The target is the HTH-type transcriptional repressor YtrA, from the PVC group.

Target sequence: MLLRIEKGSAVPISRQLVEQVATHVAAGRLKPGARLPSVRELARELAVNQNTILRVYERLTADGLLERRQGQGTFVAESLPRRRPAAHRDRLIEELRQLIRQAQGLGMSAEQLHSLLDEALEQVAHHEEHEEAQRRRKEESNA

Starting binder: SERLRERRRAIIERFQRFLLLLLLIFVKRARNGESSGKSSDYALFVFNYMGDIYRRDLEEAEEEEEEEEE

Folding the sequences together gives this model.
């Protein structure tokens, strides 16, 4: 599982990690029942405090995306809690509609939307250490 | 208050990017004929879950802005 952090970002490391794990699950890269690295292993790989990783795993477990199996580690939950209907869900749907209208207003064809989709999903799927290092160098040279 | 406007703008931008990503994931899976209810359930769960997080971030930013204006 490829996770990375952007040090110096205004976004807390814990939020960055929550977003990345959630994205991997949504994209199908982390399947139900898949095992995540241990807290110790991931903290070492990312050079971050173990308590930061523990908080991420505990949050995702409490929210039902992950589950801890005693003596075995942390896994993607095999079943999800019931989805709660909420006012913010309606807000999300409205924002999605606005984004779709904006894309249509730019004259994007169905073929262009499909191509954009493929590019975006490939970028998510191919977040490699090399590509992240290059983006950091670009950001530094442009700052 | 400029810091609060920048923070709110950053939250909105990050939210919009993530929603676009999730929309693209849904469309890609539909094109691939992935009709498994489990796959769709996890993607939808993530969509709602992250939406709750970003909504809370926006509410907190709005509350901070109101308190400074008082």
């Amino acid at each position: 599982m490829l996770l990375r952090i952007e040090k110096g970002s205004a976004v807390p490391i814990s939020r960055q990690l929550v977003e990345q794990v959630a994205t991997h699950v949504a994209a199908g890269r982390l399947k139900p029942g898949a095992r995540l690295p241990s807290v110790r292993e991931l903290a070492r790989e990312l050079a971050v405090n173990q308590n930061t990783i523990l908080r991420v795993y505990e949050r995702l477990t409490a929210d039902g995306l992950l589950e801890r199996r005693q003596g075995q580690g942390t896994f993607v939950a095999e079943s999800l809690p019931r989805r709660r209907p909420a006012a913010h869900r309606d807000r999300l749907i409205e924002e999605l509609r606005q984004l779709i209208r904006q894309a249509q207003g730019l004259g994007m064809s169905a073929e262009q939307l499909h191509s954009l989709l493929d590019e975006a999903l490939e970028q998510v799927a191919h977040h490699e250490e090399h590509e992240e290092a290059q983006r950091r160098r670009k950001e530094e040279s442009n700052a | 208050s400029e810091r609060l406007r920048e923070r709110r703008r950053a939250i909105i931008e990050r939210f919009q990017r993530f929603l676009l990503l999730l929309l693209l994931i849904f469309v890609k899976r539909a094109r691939n004929g992935e009709s498994s209810g489990k796959s769709s359930d996890y993607a939808l769960f993530v969509f709602n879950y992250m939406g709750d997080i970003y909504r809370r971030d926006l509410e907190e930013a709005e509350e901070e802005e109101e308190e400074e204006e008082e």

All structures and binding effects described here are computed predictions, not measurements.

## Step 1

Q: Binder F18 grazes target E19 and T23, S36 has no steady partner, and Y54 hydrogen-bonds to target E19. Is F18→K/S36→T/Y54→K affinity-enhancing, affinity-reducing or affinity-neutral?

A: Strongly affinity-reducing, by prediction. No reliable pose emerges, possibly in part because the tyrosine's hydrogen bond is gone. The starting binder remains the running best.

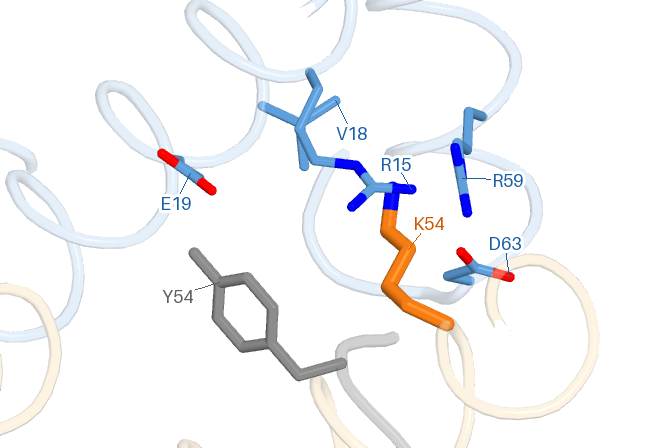
Y54→K near target R15, E19 and D63, with the old side chain gray, the new one orange and target residues blue. Only one of the repeated predictions is pictured each time, with dashes for its possible hydrogen bonds; only those that persist from model to model count as bonds in the text.

## Step 2

Q: Binder L19 touches target L92, and K28 meets target D118 and L121. Binder Y42 nestles against target V25, P32 and L80 while hydrogen-bonding to the A77–S79 backbone. Would L19→F/K28→L/Y42→N mature affinity?

A: No, predicted affinity erodes sharply. The pose is uncertain; asparagine may be too short to span the tyrosine's contacts.

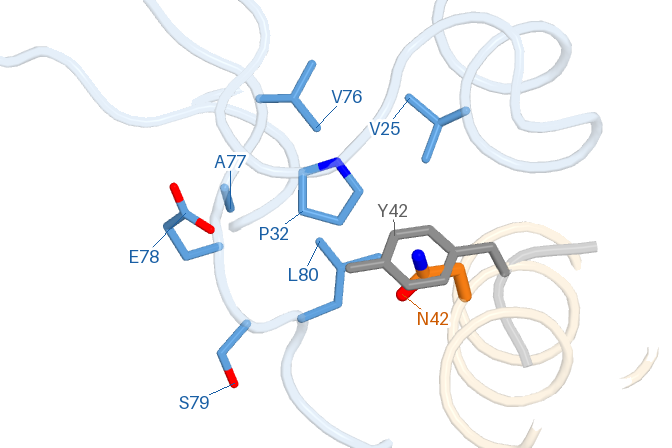
Y42→N beside target V25, P32 and L80.

## Step 3

Q: Binder F15 rests on target E95, V46 on target A22, V25 and A26, and F47 on target L92. Suppose F15→Y/V46→G/F47→Y is introduced. What happens to binding?

A: It probably weakens. No dependable pose is found, but glycine could both leave a cavity and loosen the binder's second helix.

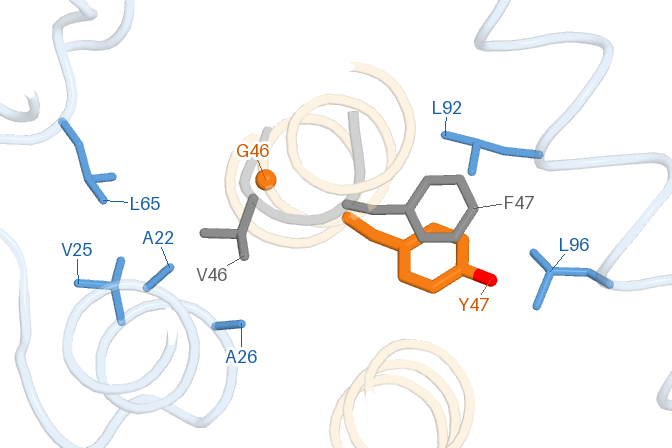
F47→Y and V46→G with target A22, A26 and L92.

## Step 4

Q: Binder F15 touches target E95, F18 grazes target E19 and T23, L19 meets target L92, and S35 lacks a steady partner. Does F15→Y/F18→K/L19→A/S35→A make a weaker binder?

A: It is predicted to be stronger, in fact, and becomes the running best. Binder K18 forms a salt bridge with target E19, Y15 only brushes target E95, and neither alanine holds a contact. Binder N48 also gains a hydrogen bond to target H88. The new charge pair may help, although F18→K also appears in the unsuccessful step 1.

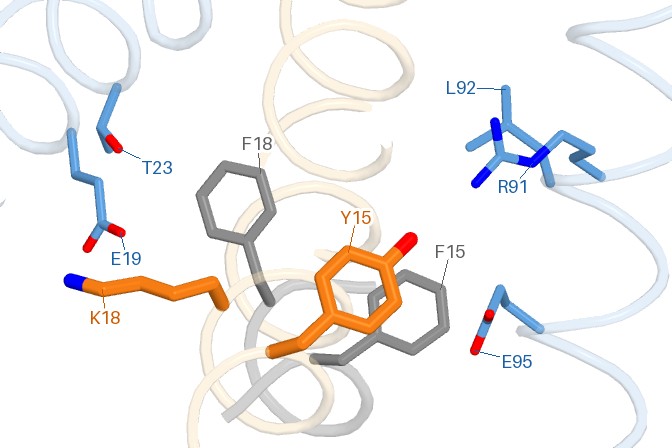
F15→Y and F18→K with target E19, T23 and E95.

## Step 5

Q: Binder R29 hydrogen-bonds to target A26's backbone, K38 pairs with target E78, Y42 grips the target loop around A77, and F45 lies against target L65, L80 and P81. Briefly, what is the effect of R29→M/K38→T/Y42→E/F45→L?

A: Strongly negative for predicted binding. The complex cannot be placed reliably, plausibly because two rings and several polar links go at once.

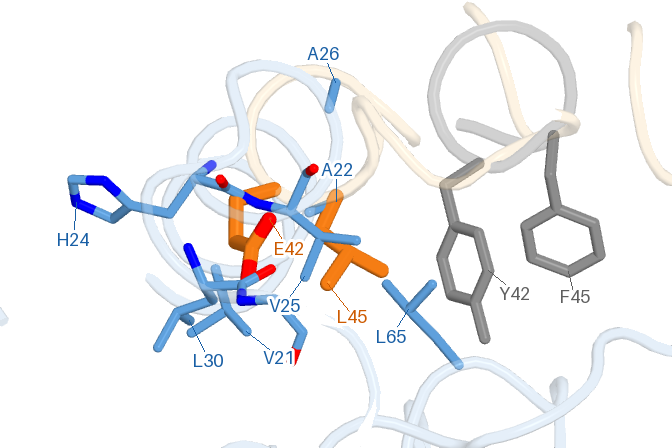
Y42→E and F45→L near target V25, A26 and L65.

## Step 6

Q: Binder K38 touches target P32 and holds both the backbone and side chain of target E78. Binder N48 hydrogen-bonds to target H88. Would K38→R/N48→L hurt binding?

A: Yes, it is predicted to hurt badly, leaving no trustworthy pose. Arginine keeps the charge but perhaps not the fit, and leucine's side chain cannot hydrogen-bond.

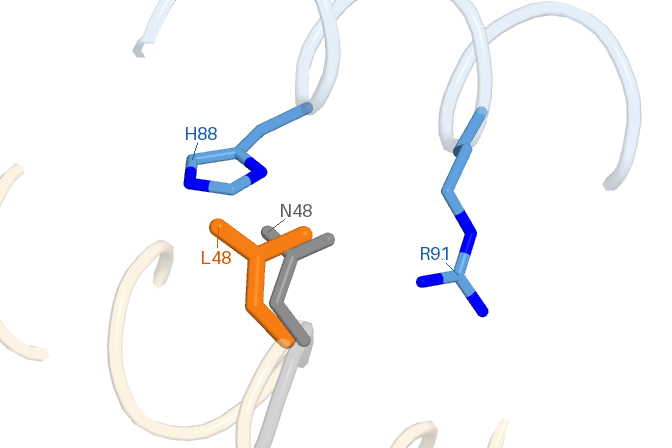
N48→L beside target H88 and R91.

## Step 7

Q: Binder L20 contacts target L99, L24 contacts target L121, F47 lies on target L92 and E95, and N48 bonds to target H88. How would you categorise L20→N/L24→F/F47→Y/N48→G?

A: Affinity-reducing, as modelled. Binder F24 reaches target A120 and V124, and Y47 hydrogen-bonds to target E95. However, binder N20 disengages, G48 scarcely reaches target H88, and K18 loses its salt bridge. These losses seem to outweigh the gains.

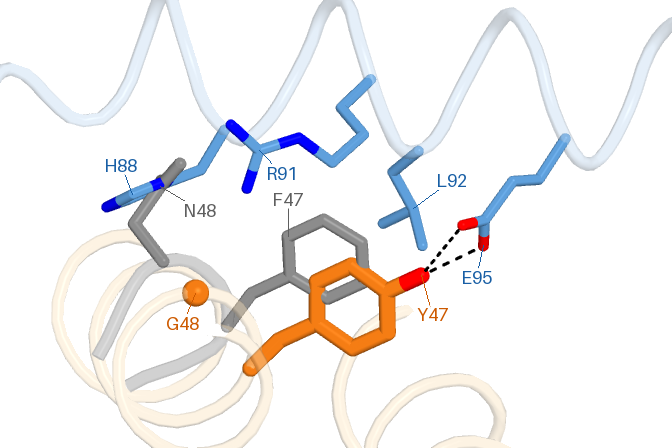
F47→Y and N48→G with target H88, L92 and E95.

## Step 8

Q: Binder K38 holds target P32 and E78, while F45 sits against target L65, L80 and P81. Is K38→N/F45→Y an affinity-maturing change?

A: No, computed affinity falls steeply and the pose is unresolved. Asparagine gives up the charge pair, and the added hydroxyl may be poorly suited to a nonpolar patch.

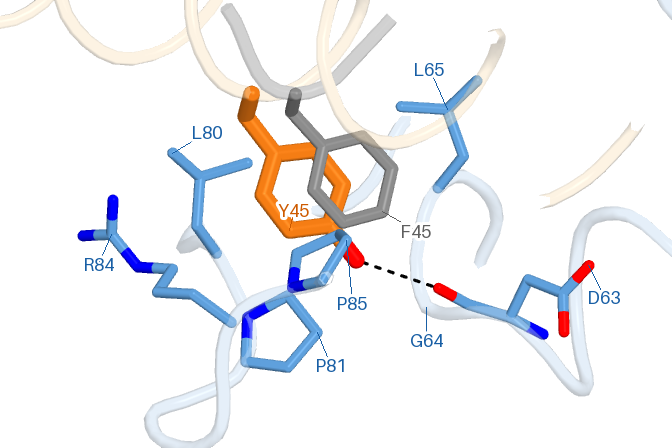
F45→Y among target L65, L80 and P81.

## Step 9

Q: Binder S36 has no steady contact, D41 skims target L80, and F45 occupies the patch at target L65. Suppose S36→T/D41→R/F45→Y is introduced. How does binding respond?

A: It probably weakens greatly, with no reliable pose. A second setback involving F45→Y casts suspicion on the hydroxyl, though neither step isolates it.

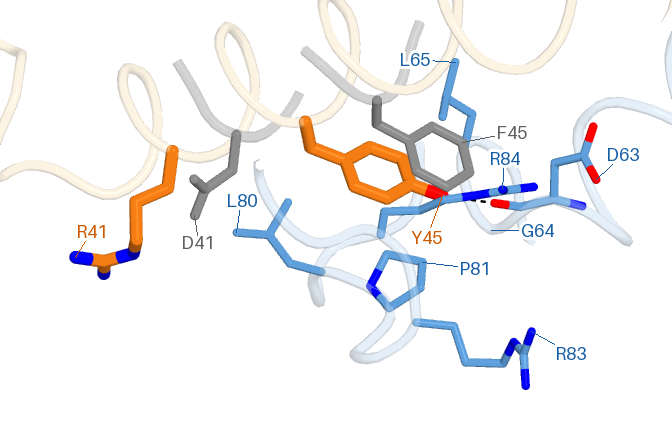
F45→Y and D41→R near target L65, L80 and R83.

## Step 10

Q: On the binder's first helix, L21 grazes target T23 and R31 forms a salt bridge with target D118. Might L21→E/R31→V make this a weaker binder?

A: No, it is modelled as stronger and becomes the running best. The pose shifts: binder V31 settles against target A110, L113 and H114, while E21 still only grazes target T23. Binder L22 and V27 gain packing as L44 and F47 lose some. A better nonpolar fit along the first helix may repay the lost salt bridge.

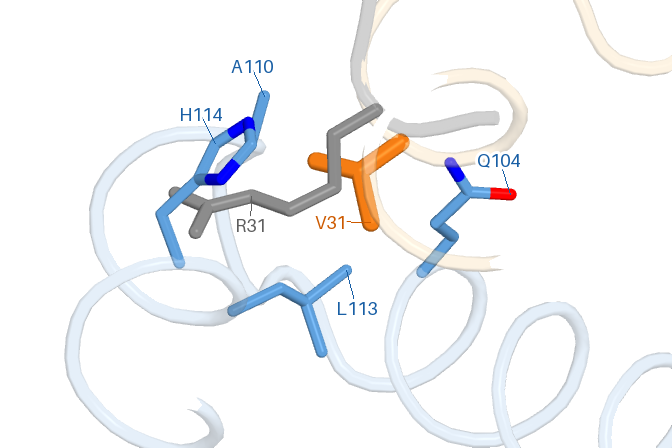
R31→V beside target A110, L113 and H114.

## Step 11

Q: Binder A30 brushes target I100 and Q104, A43 brushes target A26, and I53 leans on target R15. What is the predicted effect of A30→V/A43→I/I53→L on binding?

A: Positive. This becomes the running best. Binder I43 now presses against target A26, L53 keeps the contact with target R15, and V30 has no steady partner. Filling the space by target A26 is a plausible but unisolated cause.

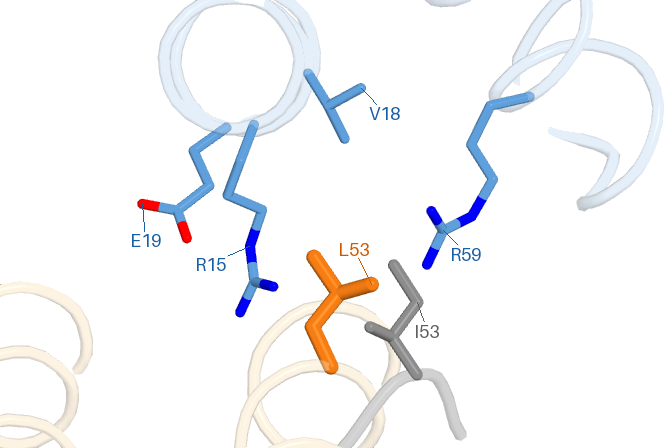
I53→L near target R15, V18 and E19.

## Step 12

Q: Binder R14 touches target V11 and pairs with target E19, though close to the like charge of target R15. Binder F26 lies on target L96 and L99. Would R14→Y/F26→Y hurt binding?

A: Yes, a large loss is predicted. In a shifted pose, binder Y14 hydrogen-bonds to target E19 and Y26 to target R97, while binder Y54 lets go of target E19. The new bonds may be poor compensation for the original packing and charge pair.

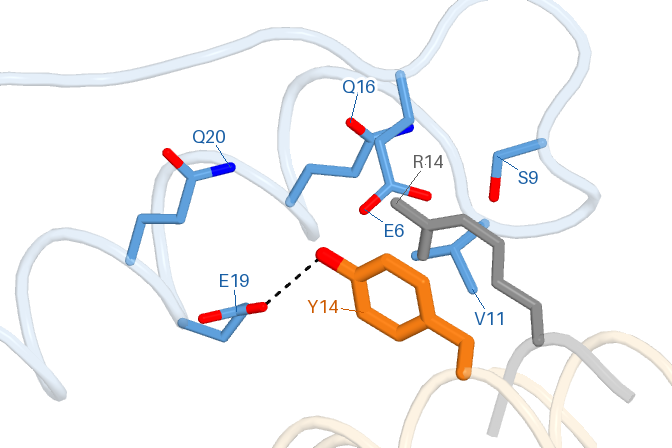
R14→Y with target E6, V11, Q16 and E19.

## Step 13

Q: Binder R14 pairs with target E19, S36 skims target L92, and L44 lightly touches target R82, E95, Q98 and L99. Is R14→Y/S36→T/L44→E affinity-enhancing, reducing or neutral?

A: Reducing, by prediction. The pose moves, and binder T36 and E44 hold no contacts. Binder Y14 again bonds to target E19 as Y54 loses it, suggesting that the two tyrosines compete.

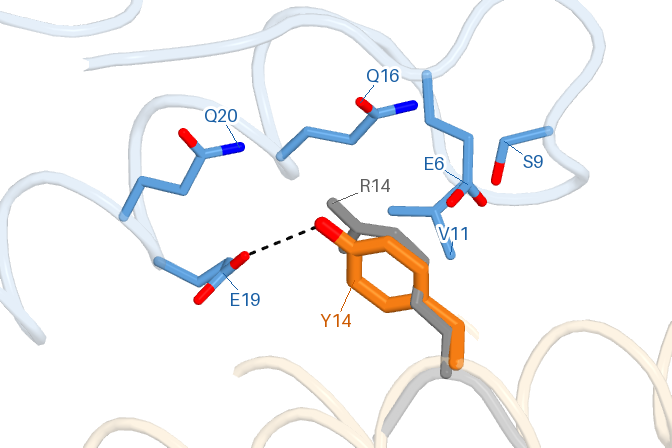
R14→Y near target V11, Q16 and E19.

## Step 14

Q: Binder R29 hydrogen-bonds to target A26 and S40 to target E95. Binder V46 fits against target A22, A26 and L65, while G51 has no steady partner. Would R29→K/S40→I/V46→G/G51→M mature affinity?

A: No, it is expected to erode it severely. No pose is dependable; as in step 3, removing the valine may hollow out the interface.

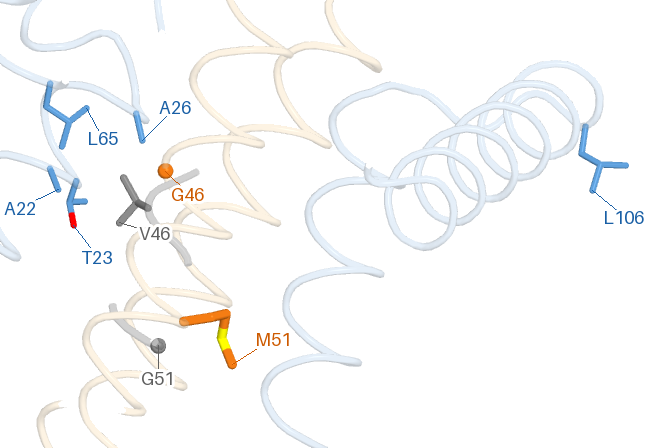
V46→G and G51→M with target A22, A26, L65 and L106.

## Step 15

Q: Binder K18 lies against target E19, I25 against target A27, and D57 pairs with target R15. Suppose K18→Y/I25→V/D57→Q is made. What follows?

A: Predicted binding weakens greatly, and the placement is uncertain. Removing two charges that complement target E19 and R15 may contribute.

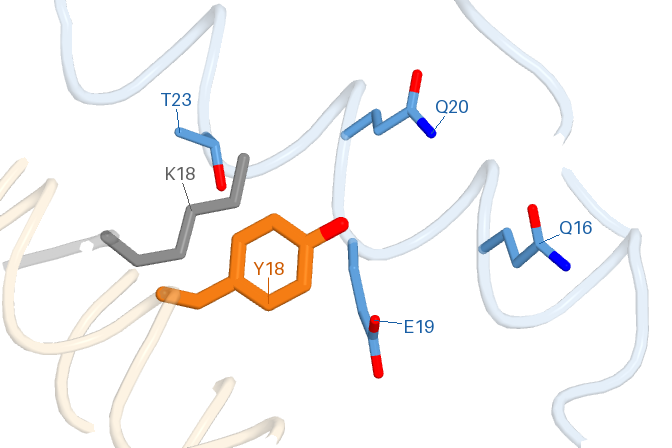
K18→Y beside target Q16, E19 and T23.

## Step 16

Q: Binder L44 only skims target R82, E95, Q98 and L99, while M50 rests on target E19. Does L44→E/M50→V give a weaker binder?

A: Yes, weaker by prediction. Binder E44 gains a salt bridge with target R89 and touches target I93, but V50 loses contact. Valine is shorter than methionine and less suited to helices, which may outweigh that gain.

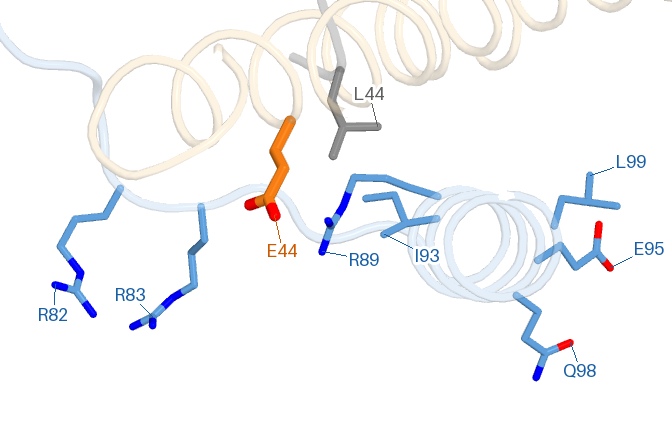
L44→E near target R82, R89 and I93.

## Step 17

Q: Binder R14 and Y54 both bond to target E19, V27 meets target L117 and L121, and L44 makes only glancing contacts. Briefly, what is the effect of R14→K/V27→T/L44→I/Y54→R?

A: Strongly negative, as computed. In a shifted pose, binder K14 keeps the salt bridge and I44 touches target H88, but T27 retains only target L117 and R54 disengages. As in step 1, a positive side chain seems a poor substitute for binder Y54.

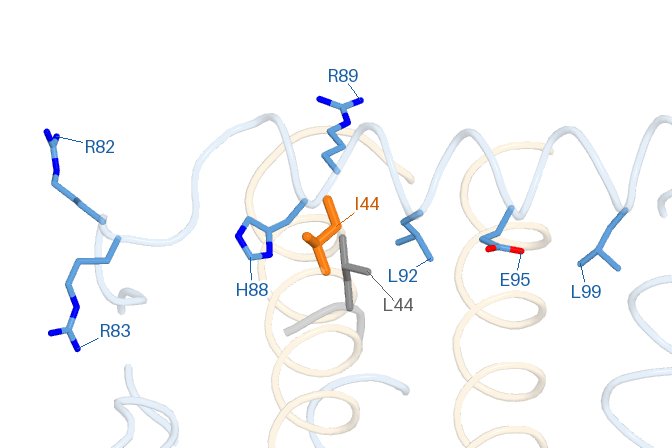
L44→I near target H88, R89 and L92.

## What the target wants

The overall best design comes from step 11 and is predicted to bind far better than the start. It carries F15→Y/F18→K/L19→A/L21→E/A30→V/R31→V/S35→A/A43→I/I53→L.

Final binder: SERLRERRRAIIERYQRKALELLLIFVKRVVNGEASGKSSDYILFVFNYMGDLYRRDLEEAEEEEEEEEE

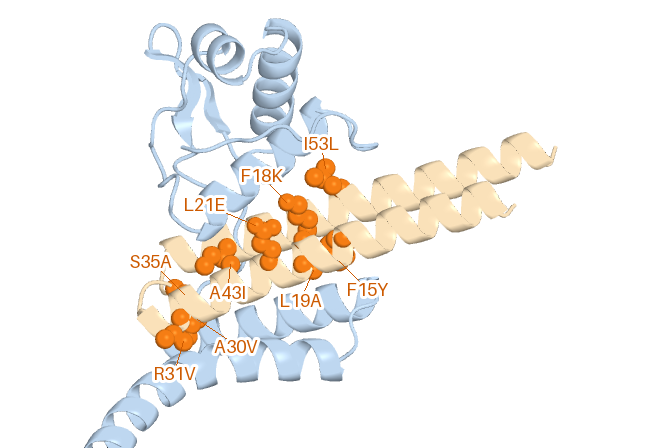
The final complex, with the target pale blue, the binder pale orange and side chains that differ from the start as orange spheres.

On the binder's second helix, the predictions favor a tyrosine at 42 that both packs and bonds to the target's A77–E78 backbone, a phenylalanine at 45 against target L65, L80 and P81, and branched nonpolar residues at 43 and 46 over target A26. Binder Y49 also packs nearby and bonds to target D63, though it is never varied.

Around this core, they favor binder K38 opposite target E78, D57 opposite target R15, and R14, K18, M50 and Y54 gathered around target E19. On the first helix, nonpolar binder F26 and V27 suit target leucines 96, 99, 117 and 121.

The predictions disfavor glycine at binder position 46, smaller polar residues at 42, tyrosine at 14 or 45, and a positive charge at 54. Because every step combines replacements, each of these preferences remains an inference.